Designing a minibinder against a CYTH domain-containing protein

The target was a CYTH domain-containing protein from Candidatus Staskawiczbacteria.

Target sequence: MAIEIEFRGPLTKNEFQKLLNFFKKEAKFVKRMKRKTFVFENKDKTLDLKVRTTDGIPEIVLKKGFAGAWRREEIILPLKTDFTKEAIRLFSLLGHNKGIIAIRDNYIFNYKNIEFALVKCPGGYCFYEAELINNKKTKNPEKHIKDVLKLLNLKAWSEKEVYEFMMYCKKNIDEHFEYKNK

Starting binder sequence: MEKKKLTKEEFAEVFSLFIMFLLQYFEDNSGSSGSSGSSKSSKEALKALAILWEMFMKQYKKQ

Predicted structure:
């Protein structure tokens, strides 16, 4: 069982570029990855239901906890074949046939035992995600992340602000989908 | 859409999809088939399937 400890915060276009240049020099570049995530509407706001492809490789992602929370359990079912349509069909048959499609272009770096994703959304919006690489190794993981964010002079959204950003994306950036069951 | 009752065909389709996803973890063939790197991922995958099955059973019982 993997519990994800994740902080997020805003980046202007200039801040994005400055941080990207800094990490290219001072951090370990991991990869650039493009993600397309079907995020299903769910009346149970304590469980996120997702079908996510990263560079065309699909997985089912279940996140327990409120959207925007810093600590959430993430449970992943990797799919060996491109079963994206089958995964979406399963959710539709389970009563989840609509939601948003989130397109994100990620630059991934490892810096001070934190995985940073510098993220571009459609429309030129940018933000970062910071997740501890190994919780078991770090005695006070939340403090460690916050200390590094302070060192980098990065604003960290509160859980409420993360949720508000997600709602902003849903309203103004992300495409919507609805599949009909037959 | 709300309060939709699953037909027998749809129920069978759900079951078929579960079997299809589950079978990818019983392949003990040589040569990795994309689940490389993490040798412990089977537990997490089975947990995901169990959660999805519980969701299905809740949906089924409401009908």

All structures and effects on binding described here were computed predictions, not measurements.

Round 1 changed binder glutamine 59 to valine, in the second helix. Against the target, the variant was predicted to perform better than its parent, the best design so far. Both side chains rested against the target's Leu94, so the gain probably came from giving that leucine a nonpolar partner. Val59 was carried forward.

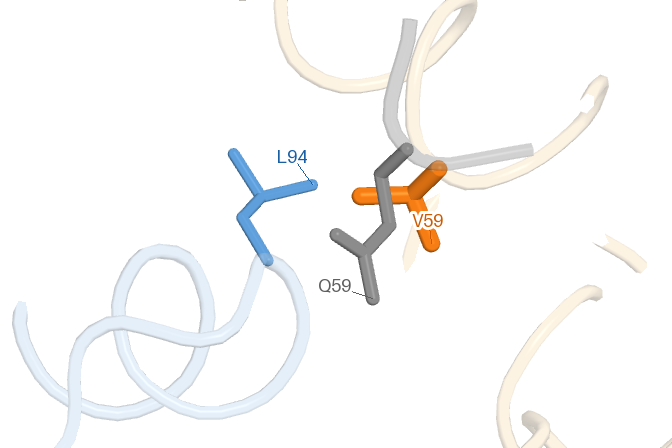
Glutamine 59 to valine beside target Leu94, with the old side chain in gray, the new one in orange and target residues in blue. The close-ups each come from a single predicted structure, whose polar contacts are dashed; the text counts only contacts that most of the models share.

Round 2 changed lysine 4 to arginine, methionine 20 to glutamate and asparagine 29 to alanine. Together they reduced predicted binding. In the first helix, Met20 had touched target Phe83 and Glu86, whereas Glu20 kept only Phe83, perhaps because like charges repel. Arg4 reached target Asn181, and position 29 made no lasting contact. No single replacement could be blamed yet.

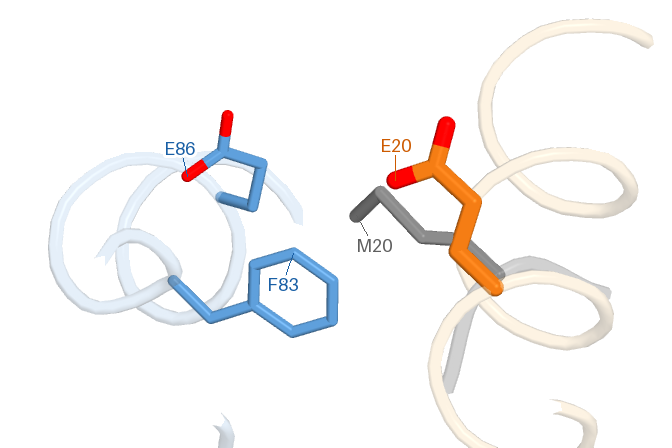
Methionine 20 to glutamate, with target Phe83 and Glu86.

Round 3 changed methionine 1 to glutamine. Predicted binding strength seemed level with the parent's. The previously free terminal residue gained a hydrogen bond to target His96, but such a bond from a loose chain end may be worth little. The parent stayed.

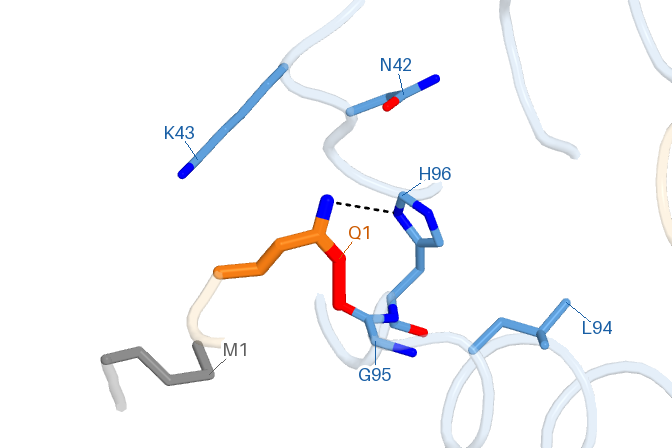
Methionine 1 to glutamine near target Lys43 and His96, with the old binder laid onto the new pose.

Round 4 changed lysine 5 to alanine, glutamine 24 to phenylalanine and glutamate 44 to aspartate. The variant was predicted to perform on par with the parent. Phe24, in the first helix, stayed against target Leu79 and Lys80 but lost glutamine's hydrogen bonds to the backbone of Pro78 and Lys80. The shorter Asp44, in the second helix, lost a bond to target Ile76, and position 5 remained uninvolved. These polar contacts appeared dispensable in this combination.

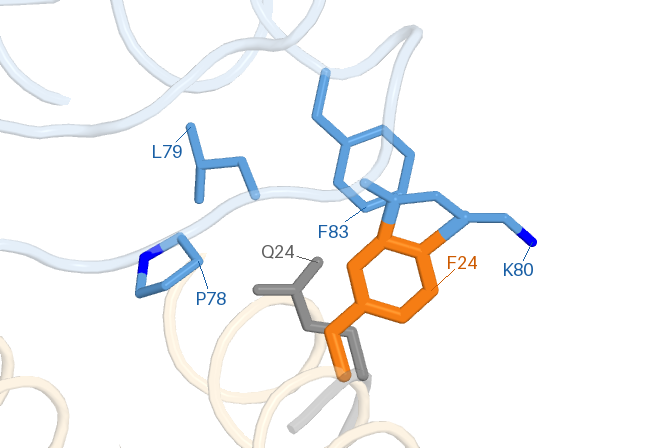
Glutamine 24 to phenylalanine, with target Pro78, Leu79, Lys80 and Phe83.

Round 5 changed methionine 1 to glutamine, leucine 17 to isoleucine and serine 30 to lysine. The set improved predicted binding. In the first helix, Ile17 kept leucine's contacts with target Glu86 and Leu90 and added Arg89. Binder Val14 and Leu52 also reached Leu90, although Leu52 left target Ile60 and Leu62. Neither Gln1 nor Lys30 held onto the target. Better packing around Leu90 was a plausible cause, but Ile17 was never tested alone. All three replacements entered the parent.

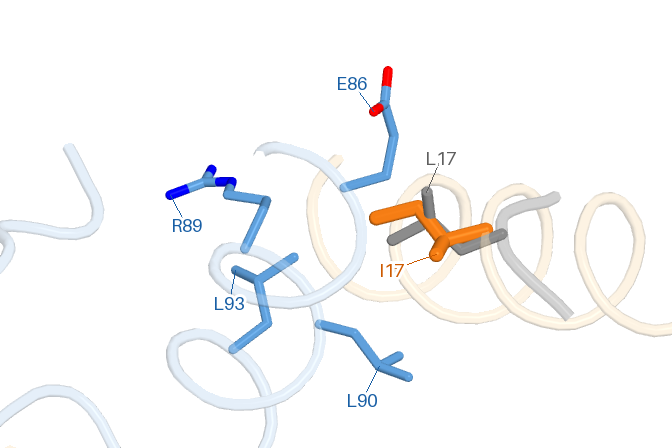
Leucine 17 to isoleucine, with target Glu86, Arg89, Leu90 and Leu93.

Round 6 changed glutamate 10 to leucine, glutamate 13 to methionine and lysine 47 to arginine. Predicted binding strength fell far below the parent's. The variant could not be placed reliably on the target, so its contacts were unknown. In the parent, both first-helix glutamates lay against target Leu93, Glu13 formed a salt bridge with target Arg89, and second-helix Lys47 formed one with target Glu73. Removing the two acids may have spoiled the charge match near Arg89.

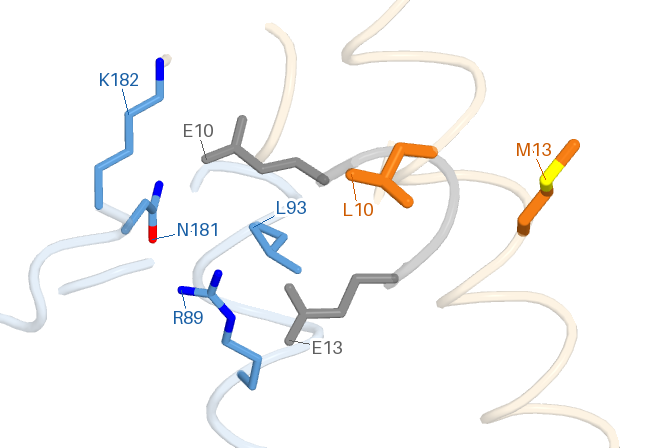
Glutamate 13 to methionine and glutamate 10 to leucine near target Arg89 and Leu93, with the variant laid onto the earlier design's pose.

Round 7 changed aspartate 28 to alanine, in the first helix. The variant was predicted to perform about as well as the parent. Neither side chain engaged the target steadily, which probably explained the indifference.

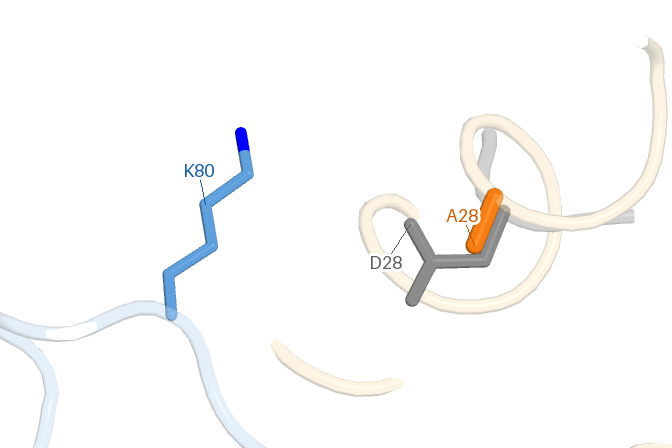
Aspartate 28 to alanine, with target Lys80.

Round 8 changed glutamate 2 to aspartate, lysine 4 to arginine and glutamate 44 to asparagine. They did essentially nothing to predicted binding. Position 2 stayed free, and Arg4 met target Asn181 as lysine had. Asn44 kept the hydrogen bond to the target's Ile76 backbone and added one to that of Glu74, without evident benefit.

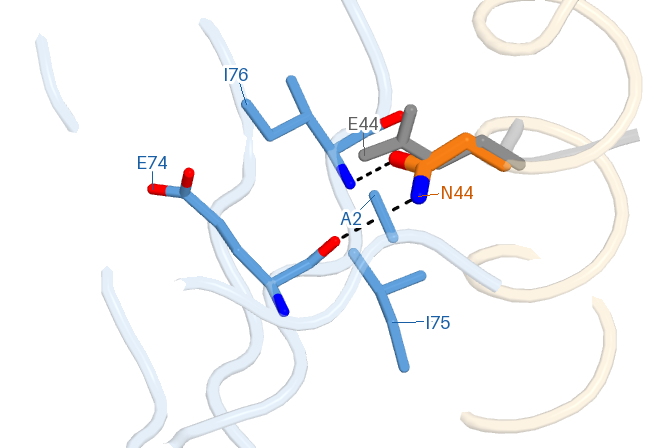
Glutamate 44 to asparagine, with target Glu74, Ile75 and Ile76.

Round 9 changed glutamine 1 to methionine, lysine 4 to arginine and glutamine 24 to glutamate. Predicted binding seemed weaker than the parent's. Glu24 gained hydrogen bonds to target Thr81 but lost the bond to Pro78 and the contact with Phe83. Arg4 only grazed target Asn181, and Met1 was free. Since phenylalanine had been tolerated at position 24, the added charge was a likelier culprit than the lost contacts, though it was not isolated.

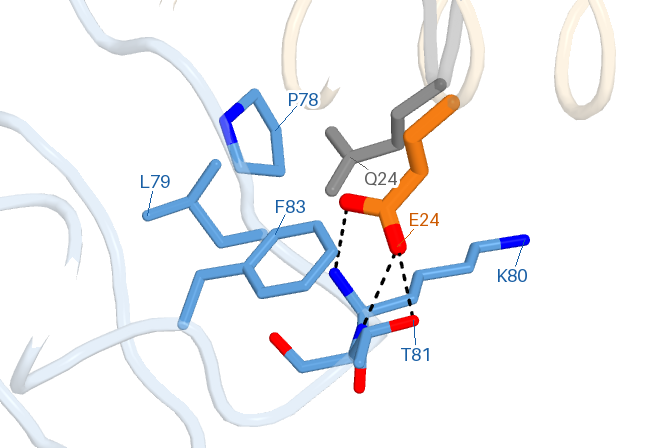
Glutamine 24 to glutamate, with target Pro78, Lys80, Thr81 and Phe83.

Round 10 changed glutamate 10 to leucine, glutamate 13 to glutamine and lysine 47 to asparagine. The variant was predicted to perform far worse than the parent. Leu10 still touched target Leu93, but Gln13 offered Arg89 a hydrogen bond instead of a salt bridge, and Asn47 lost the bridge to target Glu73. Binder Phe21 also lost target Leu90. Both lost charge pairs and looser packing could have contributed.

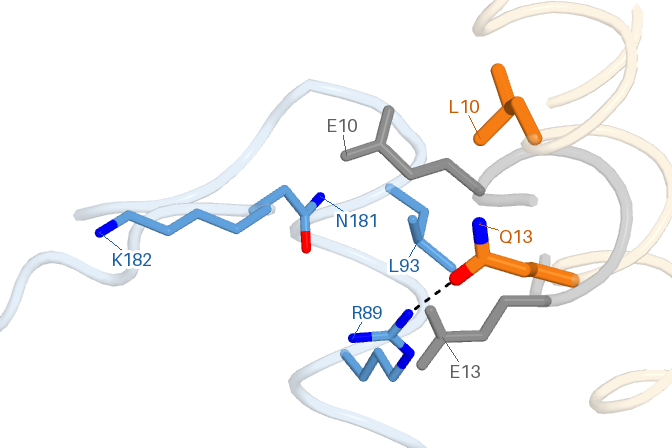
Glutamate 13 to glutamine and glutamate 10 to leucine, with target Arg89 and Leu93.

Round 11 changed glutamate 27 to threonine, leucine 49 to phenylalanine and leucine 52 to lysine. The combination sharply reduced predicted binding. Leu52, in the second helix, had nestled against target Leu90 and Phe91, but Lys52 left them and the whole binder shifted. Phe49 kept target Leu77 and added Leu79, Thr27 gave up a faint contact with target Lys80, and binder Phe21 lost Leu77 and Leu90. A charge in this hydrophobic patch was the likeliest cause, although the bulkier Phe49 may have shared the blame.

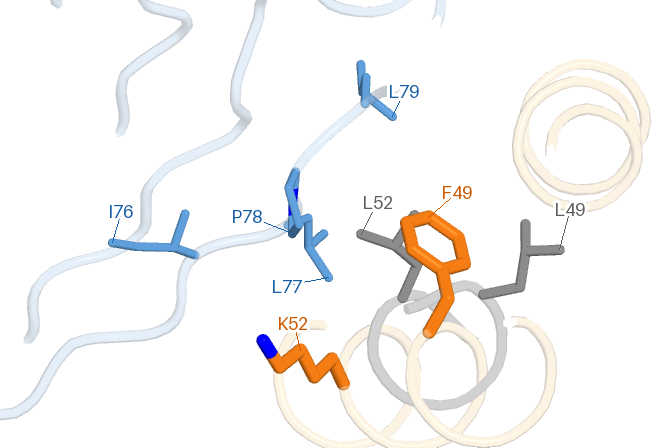
Leucine 52 to lysine and leucine 49 to phenylalanine near target Ile76, Leu77 and Leu79, with the old binder laid onto the new pose.

Round 12 changed methionine 20 to histidine, aspartate 28 to leucine and glutamate 44 to leucine. Predicted binding strength appeared unchanged from the parent's. His20 kept target Phe83 and hydrogen-bonded to Glu86, while Leu28 stayed out of contact. Leu44 traded target Ile75 and Ile76 for Ala2, again suggesting that the backbone bond there was optional.

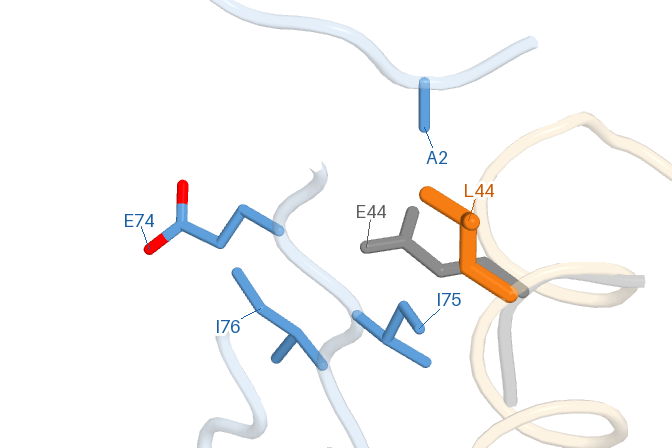
Glutamate 44 to leucine, with target Ala2, Ile75 and Ile76.

Round 13 changed only glutamate 44 to asparagine. The variant was predicted to perform on par with the parent. Asn44 again bonded to the backbone of target Glu74 and Ile76. The extra bond brought no gain, perhaps because water could satisfy these groups equally well.

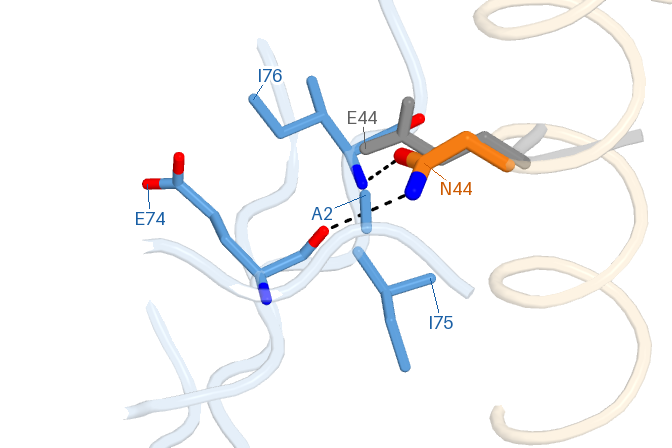
Glutamate 44 to asparagine, with target Glu74, Ile75 and Ile76.

Round 14 changed glutamine 1 to glutamate, glutamate 13 to glutamine and leucine 52 to isoleucine. They left predicted binding essentially as it was. Glu1 formed a salt bridge with target Lys43, and Ile52 remained among hydrophobic target residues, keeping Leu90 and exchanging Phe91 for Ile60. Gln13 again gave up the salt bridge to target Arg89. Unless the other replacements compensated, that loss alone could not explain round 10.

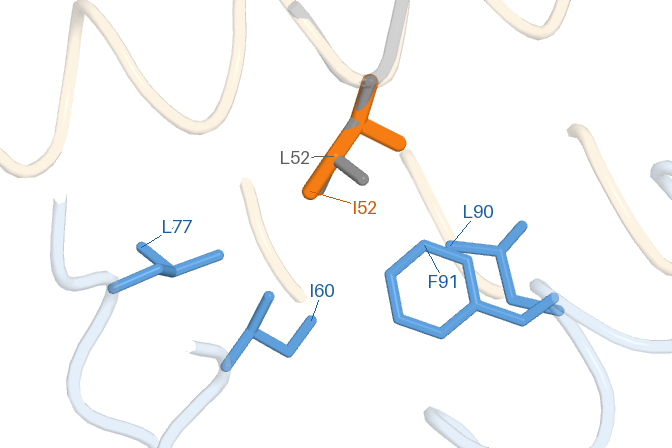
Leucine 52 to isoleucine, with target Ile60, Leu77, Leu90 and Phe91.

Round 15 changed only methionine 20 to glutamate. Predicted binding strength seemed lower than the parent's. Glu20 lost target Glu86 and merely brushed Phe83. An acid was presumably a poor neighbor for both a carboxylate and an aromatic ring, which could also account for round 2.

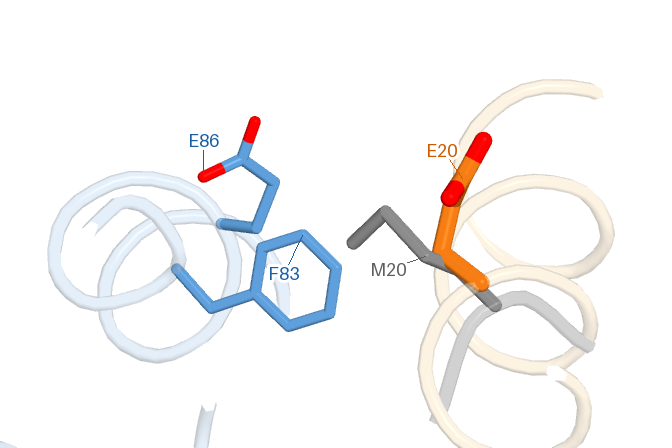
Methionine 20 to glutamate, with target Phe83 and Glu86.

Round 16 changed glutamate 10 to aspartate, methionine 20 to arginine and phenylalanine 21 to tyrosine. The variant was predicted to perform far worse than the parent. Phe21, in the first helix, had filled a largely hydrophobic pocket. Tyr21 hydrogen-bonded to the target's Ala87 backbone but lost Ile60, Glu86 and Leu90, suggesting that its hydroxyl fitted poorly. Asp10 kept target Leu93, and Arg20 gained a salt bridge with Glu86, yet neither could be cleared of blame.

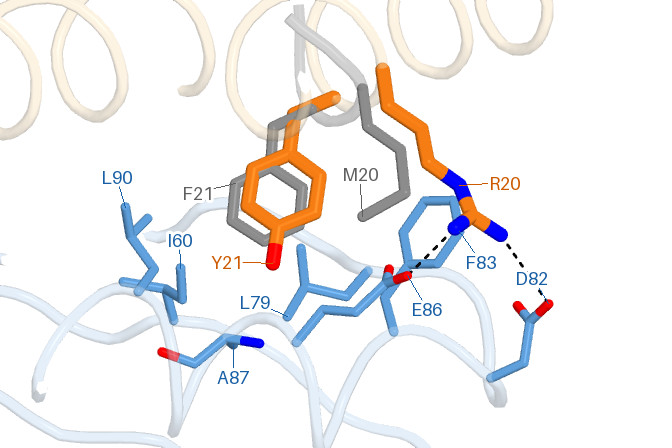
Phenylalanine 21 to tyrosine and methionine 20 to arginine, with target Ile60, Phe83, Glu86, Ala87 and Leu90.

Round 17 changed glutamate 27 to arginine, glutamate 44 to glutamine and alanine 45 to glutamine. Their effect on predicted binding was negligible. Arg27 lost a faint contact with target Lys80, Gln44 only skimmed the target strand around Ile75, and neighboring Gln45 leaned on target Leu77 and Pro78. These positions seemed to lie on a forgiving rim of the interface.

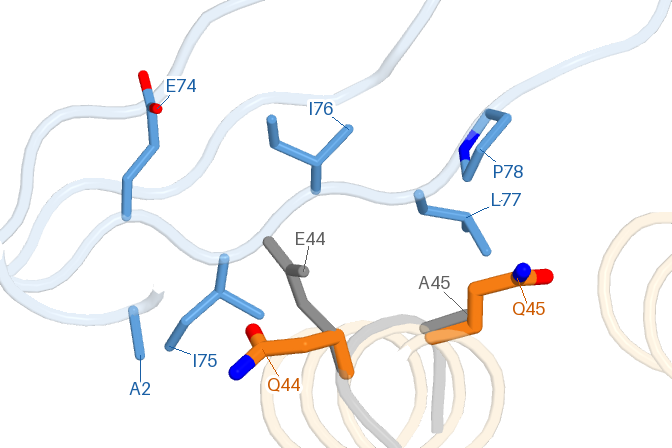
Glutamate 44 to glutamine and alanine 45 to glutamine, with target Ile75, Ile76, Leu77 and Pro78.

The best design overall was the one from round 5, carrying Gln1, Ile17, Lys30 and Val59. It had a confidently modelled interface and was predicted to bind far better than the starting design.

Final binder sequence: QEKKKLTKEEFAEVFSIFIMFLLQYFEDNKGSSGSSGSSKSSKEALKALAILWEMFMKVYKKQ

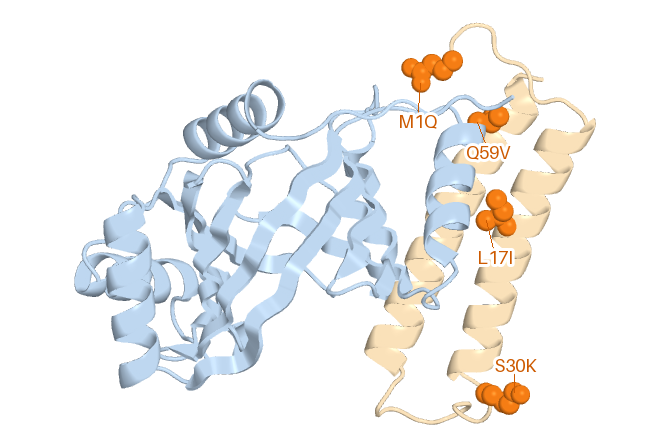
The final complex, with the target in pale blue, the binder in pale orange and side chains that differ from the start as orange spheres.

The predictions favored a binder whose two helices covered the target's hydrophobic surface around Leu77, Phe83, Leu90, Phe91, Leu93 and Leu94. On the binder, that meant phenylalanine at 21, leucine or isoleucine at 52, isoleucine at 17 and valine at 59, with only the valine's benefit shown in isolation. Position 20 suited methionine and tolerated histidine. Glu10 and Lys47 seemed worth keeping, since every variant that altered either fared far worse, though always alongside other replacements. Position 13 accepted glutamate or glutamine facing target Arg89, and positions 28 and 44 were permissive. The predictions argued against glutamate at 20 and, less certainly, glutamate at 24, tyrosine at 21 and lysine at 52. Extra hydrogen bonds at the rim brought no predicted gain.